Target, a DUF4333 domain-containing protein from Geodermatophilaceae: MALAVLVVVAASTMSSPLGGTRLDPAAVERAVADQFEDREGVALELSCADELPVRDGATYSCAGRTVDGEPVTISITLTGEDGDYTWAAS

Starting nanobody binder (numbered sequentially, not by an antibody scheme): QVQLQESGGGLVQPGGSLRLSCAASGSTISDAFLGWYRQPPGKQREWVATITDDGRTYYADSVKGRFAISRDNAKNTVYLQMNDLKPEDTAVYYCNAWEGGLDSWGQGTQVTVSS

Every structure and binding outcome below was computed, and none was measured.

## Variant 1

The binder received Phe33→Thr in CDR1 and Gly100→Tyr in CDR3. Phe33 had packed against target Leu44, Glu45 and Val67, with a backbone hydrogen bond to Glu45, while Gly100 had grazed target Ser47. With these mutations, the binder was predicted to bind more strongly, and it became the running best.

Thr33 packed against and hydrogen-bonded to Glu45, whereas Tyr100 still only grazed Ser47. Binder Arg56 gained a salt bridge to Glu45 and binder Trp98 reached target Leu46, although binder Asp53 now lay near the like-charged Glu45. Better pairing of this carboxylate may have helped, but neither mutation was tested alone.

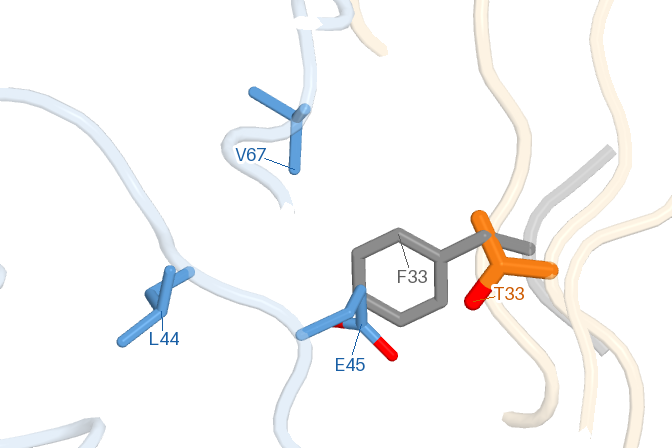
Phe33→Thr near target Leu44, Glu45 and Val67, with the old side chain gray, the new one orange and target residues blue. The close-ups each come from a single predicted structure, whose polar contacts are dashed; the description keeps to bonds found in a majority of the models.

## Variant 2

Thr52→Leu changed a CDR2 residue resting on target Glu45, and Tyr100→Asn changed one skimming target Ser47. In this variant, the predicted interaction was preserved, and the running best stood. Both new residues made the same contacts as the old, while binder Arg56 lost its salt bridge to Glu45, suggesting that this bridge was dispensable.

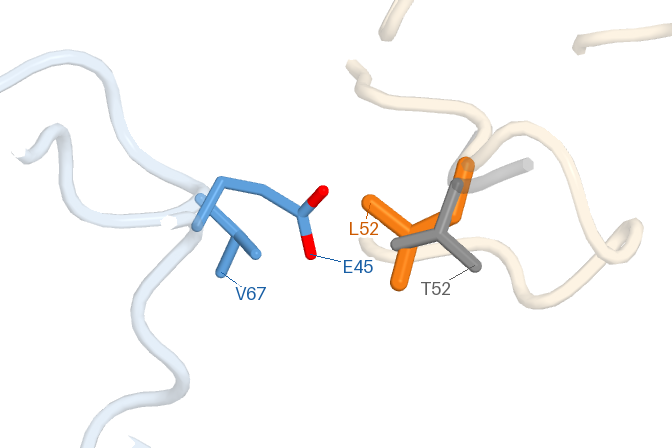
Thr52→Leu near target Glu45 and Val67.

## Variant 3

Thr33→Asp was combined with Trp98→Tyr, Leu102→Arg and Asp103→Gly in CDR3. On the target, Thr33 had hydrogen-bonded to Glu45, Trp98 had covered Glu45, Leu46, Ala63, Gly64 and Arg65, and Asp103 had formed a salt bridge with Arg65. Leu102 had made no stable contact.

Carrying these mutations, the binder was predicted to bind far worse than the running best. No reliable pose emerged. A carboxylate beside Glu45, a smaller ring and the missing salt bridge could each have contributed.

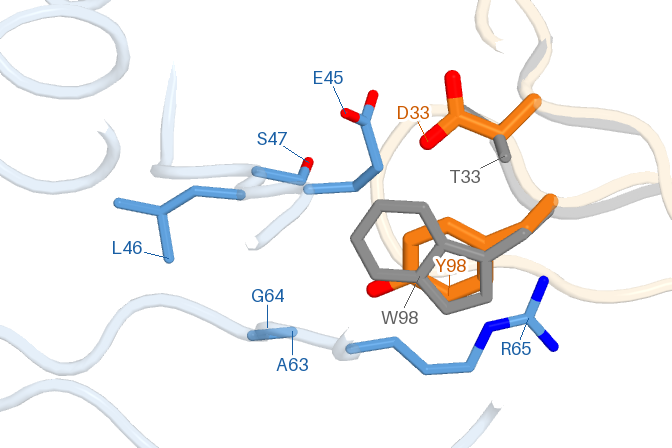
Trp98→Tyr and Thr33→Asp overlaid on the earlier pose, near target Glu45, Ala63, Gly64 and Arg65.

## Variant 4

The mutations were Arg56→Pro, Tyr58→Gln, Asn96→Gln and Tyr100→Pro. Arg56 had paired with target Glu45, Tyr58 had packed on target Ala43 and Val67, Asn96 had hydrogen-bonded to target Arg65, and Tyr100 had brushed target Ser47. So modified, the binder was expected to bind much less strongly. Its placement was uncertain, possibly because aromatic packing was lost or the prolines distorted the backbone.

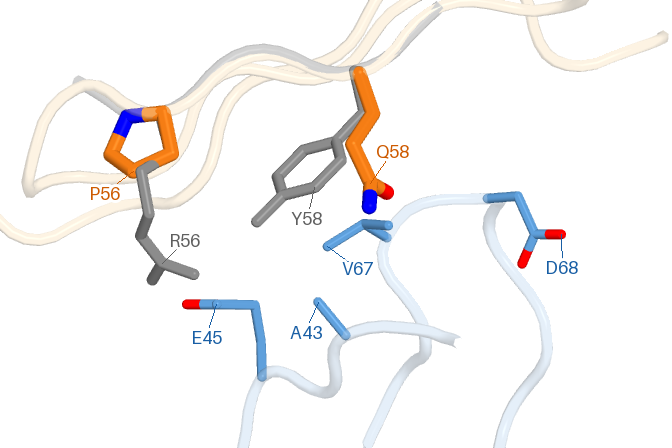
Tyr58→Gln and Arg56→Pro overlaid on the earlier pose, near target Ala43, Glu45 and Val67.

## Variant 5

Thr33→Arg and Arg56→Ile replaced two partners of target Glu45, one hydrogen-bonded and the other salt-bridged. The predicted interaction was greatly weakened, with no dependable pose. Because variant 2 had tolerated losing the bridge, a long, charged residue at position 33 was the likelier cause, though this was not isolated.

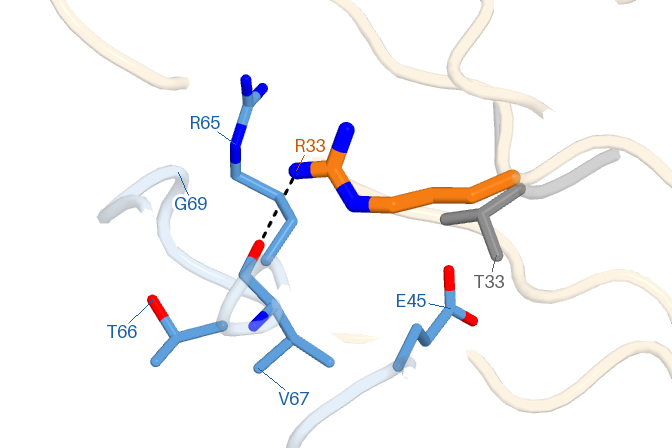
Thr33→Arg near target Glu45, Arg65 and Val67.

## Variant 6

This variant combined Thr33→Leu, Leu34→Val, Asp53→Ser and Leu102→Arg. Thr33 had hydrogen-bonded to target Glu45, Asp53 in CDR2 had sat near that same negative charge, and neither leucine had touched the target consistently. The binder was predicted to bind better than the running best and replaced it.

Leu33 packed against Glu45 and target Arg65, and Ser53 made two kinds of hydrogen bond to Glu45, one involving backbone. Val34 and Arg102 made no stable contact. Exchanging repulsion for hydrogen bonds, together with the new packing, plausibly outweighed the loss of binder Arg56's salt bridge and binder Asn96's hydrogen bond.

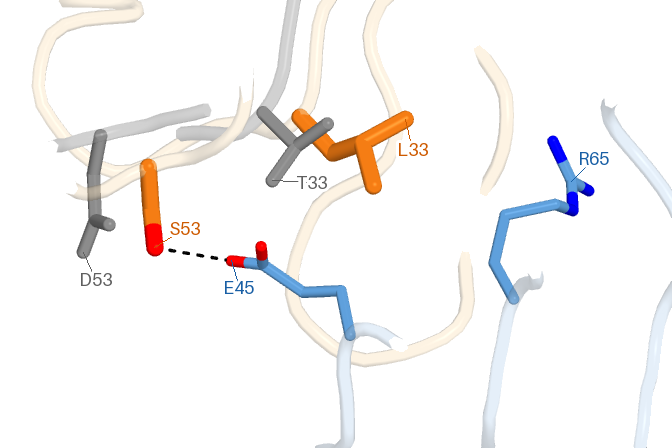
Thr33→Leu and Asp53→Ser near target Glu45 and Arg65.

## Variant 7

Tyr100→His altered a residue in marginal contact with target Ser47. With this mutation, the binder was expected to bind about as strongly, and the running best was retained. His100 was equally peripheral, which probably explained the tolerance.

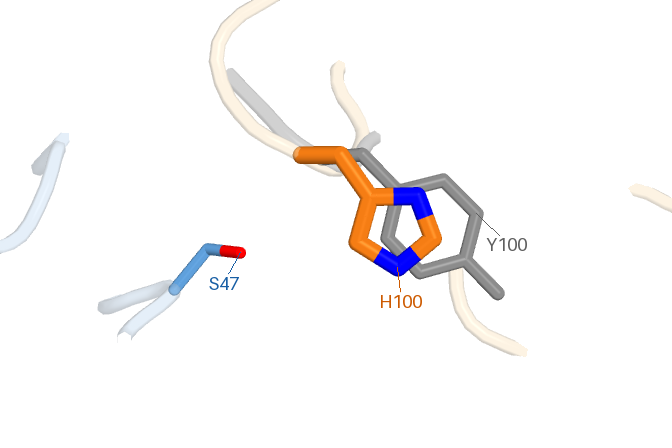
Tyr100→His near target Ser47.

## Variant 8

Ala32→Asp changed a CDR1 residue with no lasting target contact, and Tyr100→Asp again changed the neighbor of target Ser47. The modelled interaction was preserved, so neither was carried forward. Asp32 stayed out of contact, Asp100 hydrogen-bonded to Ser47, and binder Asn96 regained its bond to target Arg65. Such bonds may merely have replaced bonds to water.

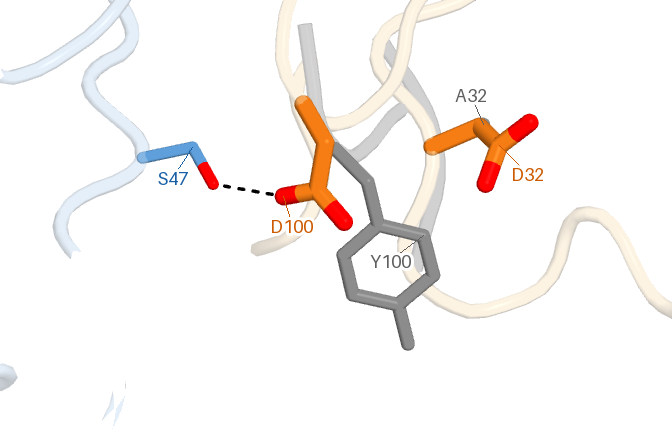
Tyr100→Asp and Ala32→Asp, shown with target Ser47.

## Variant 9

Thr50→Asp and Tyr58→Val in CDR2 accompanied Tyr100→Ser and Gly101→Ser. Thr50 had packed on target Val67 and hydrogen-bonded to its backbone, and Tyr58 had covered Val67 and target Ala43. Tyr100 and Gly101 had grazed target Ser47, with Gly101 also skimming target Ala63.

The binder was predicted to bind far worse than the running best and could not be placed reliably. Adding charge and removing a ring beside the hydrophobic Val67 offered a likely explanation.

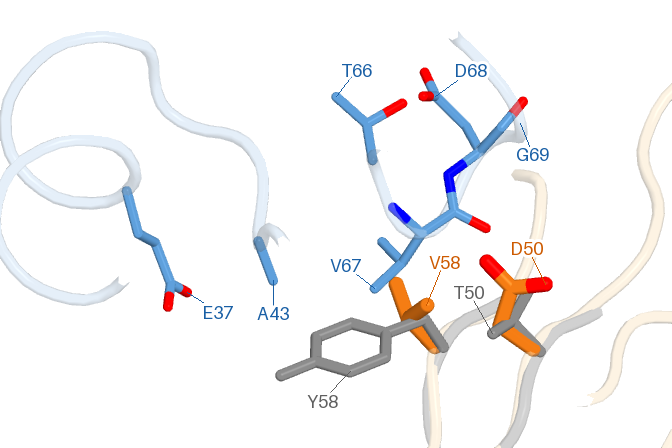
Tyr58→Val and Thr50→Asp overlaid on the earlier pose, near target Ala43, Val67 and Asp68.

## Variant 10

Leu33→Glu replaced the side chain packed against target Glu45 and Arg65. With this mutation alone, the binder was expected to bind less strongly. Glu33 formed a salt bridge with Arg65, and binder Asn96 regained its hydrogen bond there. However, Glu33 also pressed against the like-charged Glu45, and binder Ser53 lost its backbone hydrogen bond to that residue. These costs apparently exceeded the gains.

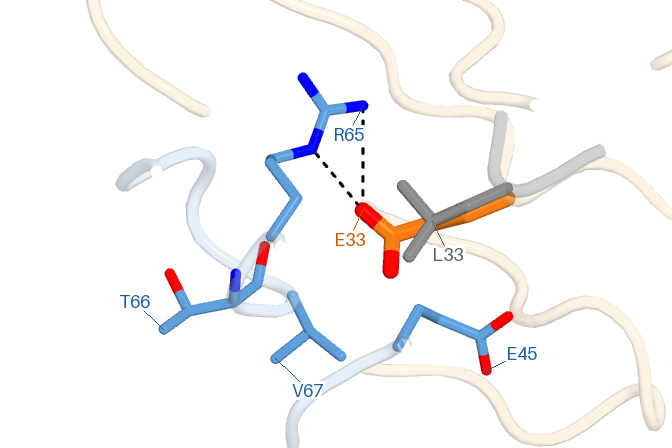
Leu33→Glu near target Glu45 and Arg65.

## Variant 11

The mutations were Arg56→Lys, Asn96→Glu, Trp98→Asp and Gly101→Val. Trp98 had packed on target Glu45, Ala63, Gly64 and Arg65. The others had made only light contact, Arg56 with target Glu37, Asn96 with Arg65, and Gly101 with target Ser47 and Ala63. The predicted interaction was severely weakened, and no credible pose was found. Replacing the broad indole with a small acid near Glu45 was the most obvious suspect.

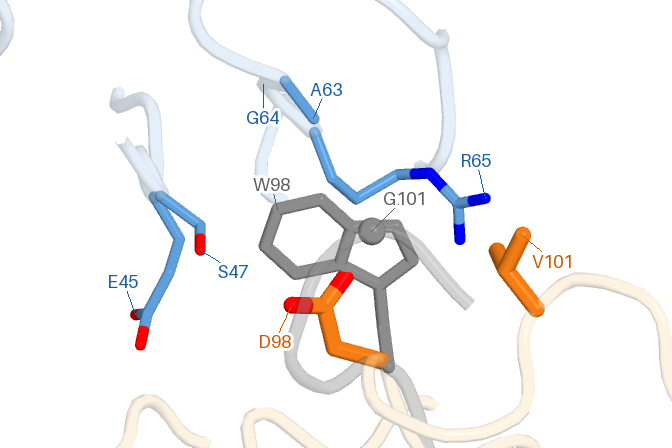
Trp98→Asp and Gly101→Val overlaid on the earlier pose, near target Glu45, Ser47, Ala63 and Arg65.

## Variant 12

Leu33→Val, Trp98→Phe, Gly101→Leu and Asp103→Asn were introduced together. Leu33 and Trp98 had both packed on target Glu45 and Arg65, Asp103 had paired with Arg65, and Gly101 had brushed target Ser47 and Ala63. The binder was predicted to bind far worse than the running best, with its position unresolved. Although three mutations were conservative, all three trimmed or neutralized a partner of Arg65, and their effects may have accumulated.

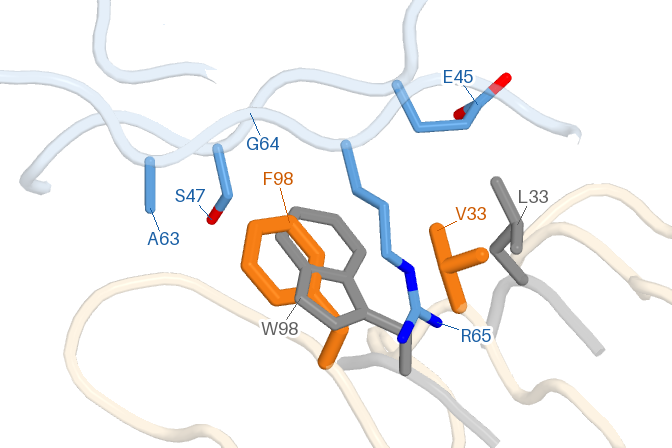
Trp98→Phe and Leu33→Val near target Glu45, Ala63, Gly64 and Arg65.

## Variant 13

This variant carried Thr52→His, Ser53→Lys, Trp98→Tyr and Tyr100→His. On the target, Thr52 had grazed Glu45 and Val67, Ser53 had hydrogen-bonded to Glu45, Trp98 had spanned Glu45 and Ala63 through Arg65, and Tyr100 had skimmed Ser47. The binder was expected to bind much less strongly.

His52 hydrogen-bonded to Glu45 and Lys53 formed a salt bridge with it, while binder Leu33 reached Val67 and binder Arg56 paired with target Glu37. Tyr98, however, no longer packed on Ala63 or Gly64. As His100 alone had been tolerated, this lost packing or the loss of Ser53's bonds probably outweighed the additions.

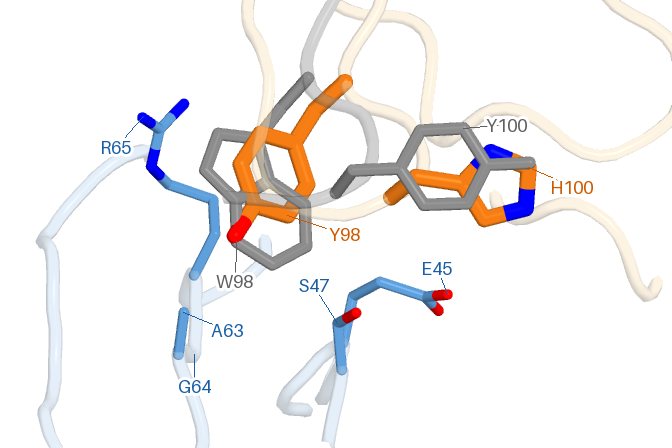
Trp98→Tyr and Tyr100→His near target Glu45, Ser47, Ala63, Gly64 and Arg65.

## Variant 14

Gly101→Pro changed a CDR3 residue that had lightly touched target Ser47 and Ala63. The predicted interaction was strengthened, and this variant became the running best. Pro101 made no stable target contact, but binder Tyr100 now packed on Ala63. Proline restricts the backbone, so it may have held the loop in a shape that presented the tyrosine.

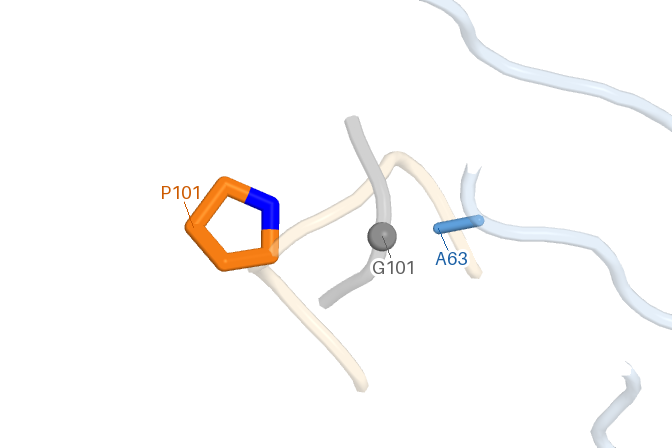
Gly101→Pro near target Ala63.

## Variant 15

Leu33→Lys again replaced the residue lying against target Glu45 and Arg65. Carrying it, the binder was predicted to bind far worse than the running best. Lys33 packed on the same two residues, so the contacts alone did not explain the drop. Together with Glu33, it suggested that a charge of either sign fitted poorly beside this oppositely charged pair.

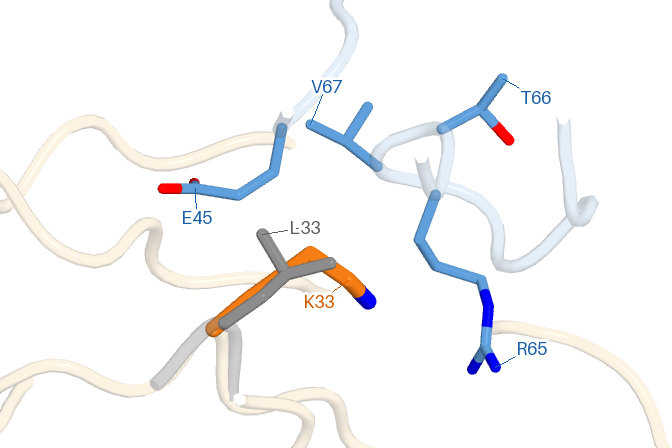
Leu33→Lys near target Glu45 and Arg65.

## Variant 16

The mutations were Thr50→Ser, Ser53→Tyr, Tyr100→Asp and Asp103→Gly. The original residues had engaged target Val67, Glu45, Ala63 and Arg65, respectively. With all four changed, the binder was expected to bind much less strongly, and it had no well-defined pose. Packing, hydrogen bonds and a salt bridge were disturbed at once, leaving no single cause identifiable.

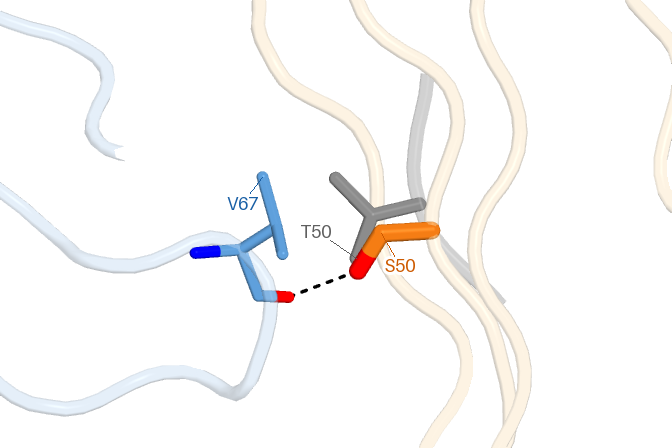
Thr50→Ser near target Val67.

## Variant 17

Leu33→Met was paired with Arg102→Tyr. Leu33 had packed on target Glu45 and Arg65, and Arg102 had lacked any consistent contact. The modelled interaction was preserved, and the running best stood. Met33 kept both contacts and added target Val67, while Tyr102 remained uninvolved. Another uncharged, hydrophobic side chain thus appeared to suit position 33.

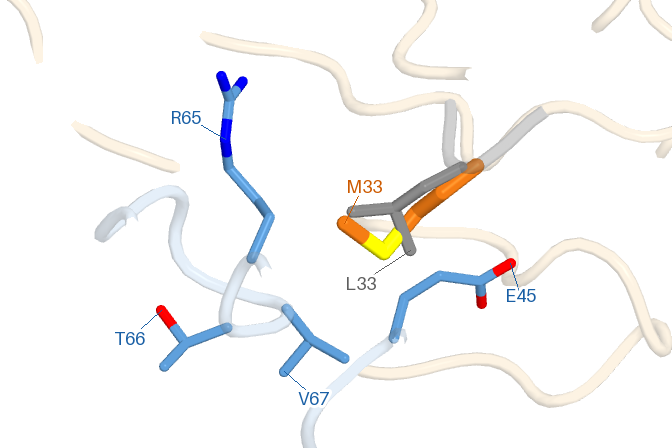
Leu33→Met near target Glu45, Arg65 and Val67.

## Variant 18

Tyr58→Asn replaced the ring on target Ala43 and Val67, and Asp103→Thr replaced the salt-bridge partner of target Arg65. The binder was predicted to bind far worse than the running best and was not placed with confidence. At least one of these contacts was probably important.

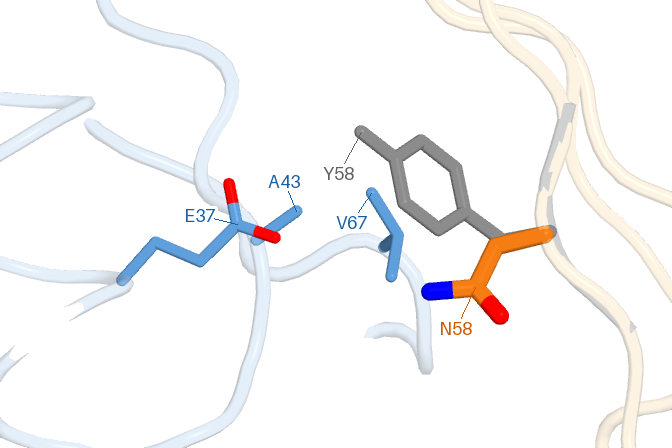
Tyr58→Asn overlaid on the earlier pose, near target Glu37, Ala43 and Val67.

## Final design and target preferences

Variant 14 was the best overall, with a confidently modelled interface and far better predicted binding than the start. Its net mutations were Phe33→Leu, Leu34→Val, Asp53→Ser, Gly100→Tyr, Gly101→Pro and Leu102→Arg.

Final sequence: QVQLQESGGGLVQPGGSLRLSCAASGSTISDALVGWYRQPPGKQREWVATITSDGRTYYADSVKGRFAISRDNAKNTVYLQMNDLKPEDTAVYYCNAWEYPRDSWGQGTQVTVSS

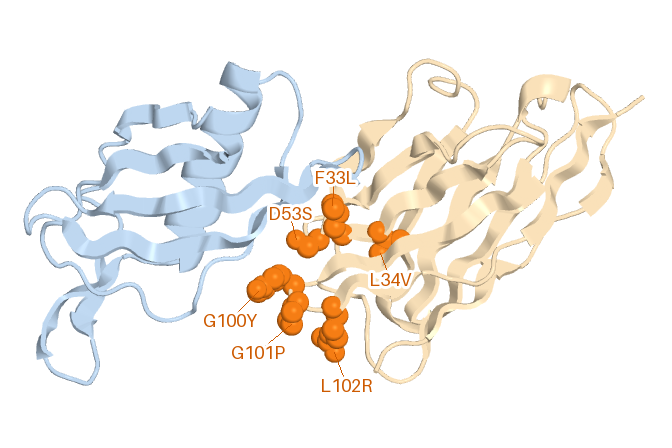
The final complex, with the target pale blue, the binder pale orange and side chains differing from the start as orange spheres.

The predictions favored a binder built around target Glu45, Arg65 and Val67. Glu45 and Arg65 were best served by hydrophobic Leu or Met at binder position 33, a small hydrogen-bonding Ser53, an acidic Asp103 opposite Arg65, and a broad Trp98 extending over target Ala63 and Gly64. Val67 was enclosed by binder Tyr58, Thr50 and the never-mutated framework residue Trp47, the last two also bonding to its backbone. Pro101 was favored in CDR3, where it apparently helped Tyr100 reach Ala63.

The predictions argued against charge at binder position 33 and, less directly, an acid at position 53. Every variant that replaced Thr50, Tyr58, Trp98 or Asp103 fared far worse, although each also carried other mutations. Extra salt bridges and hydrogen bonds did not reliably improve predicted binding, particularly when they came at the expense of hydrophobic packing.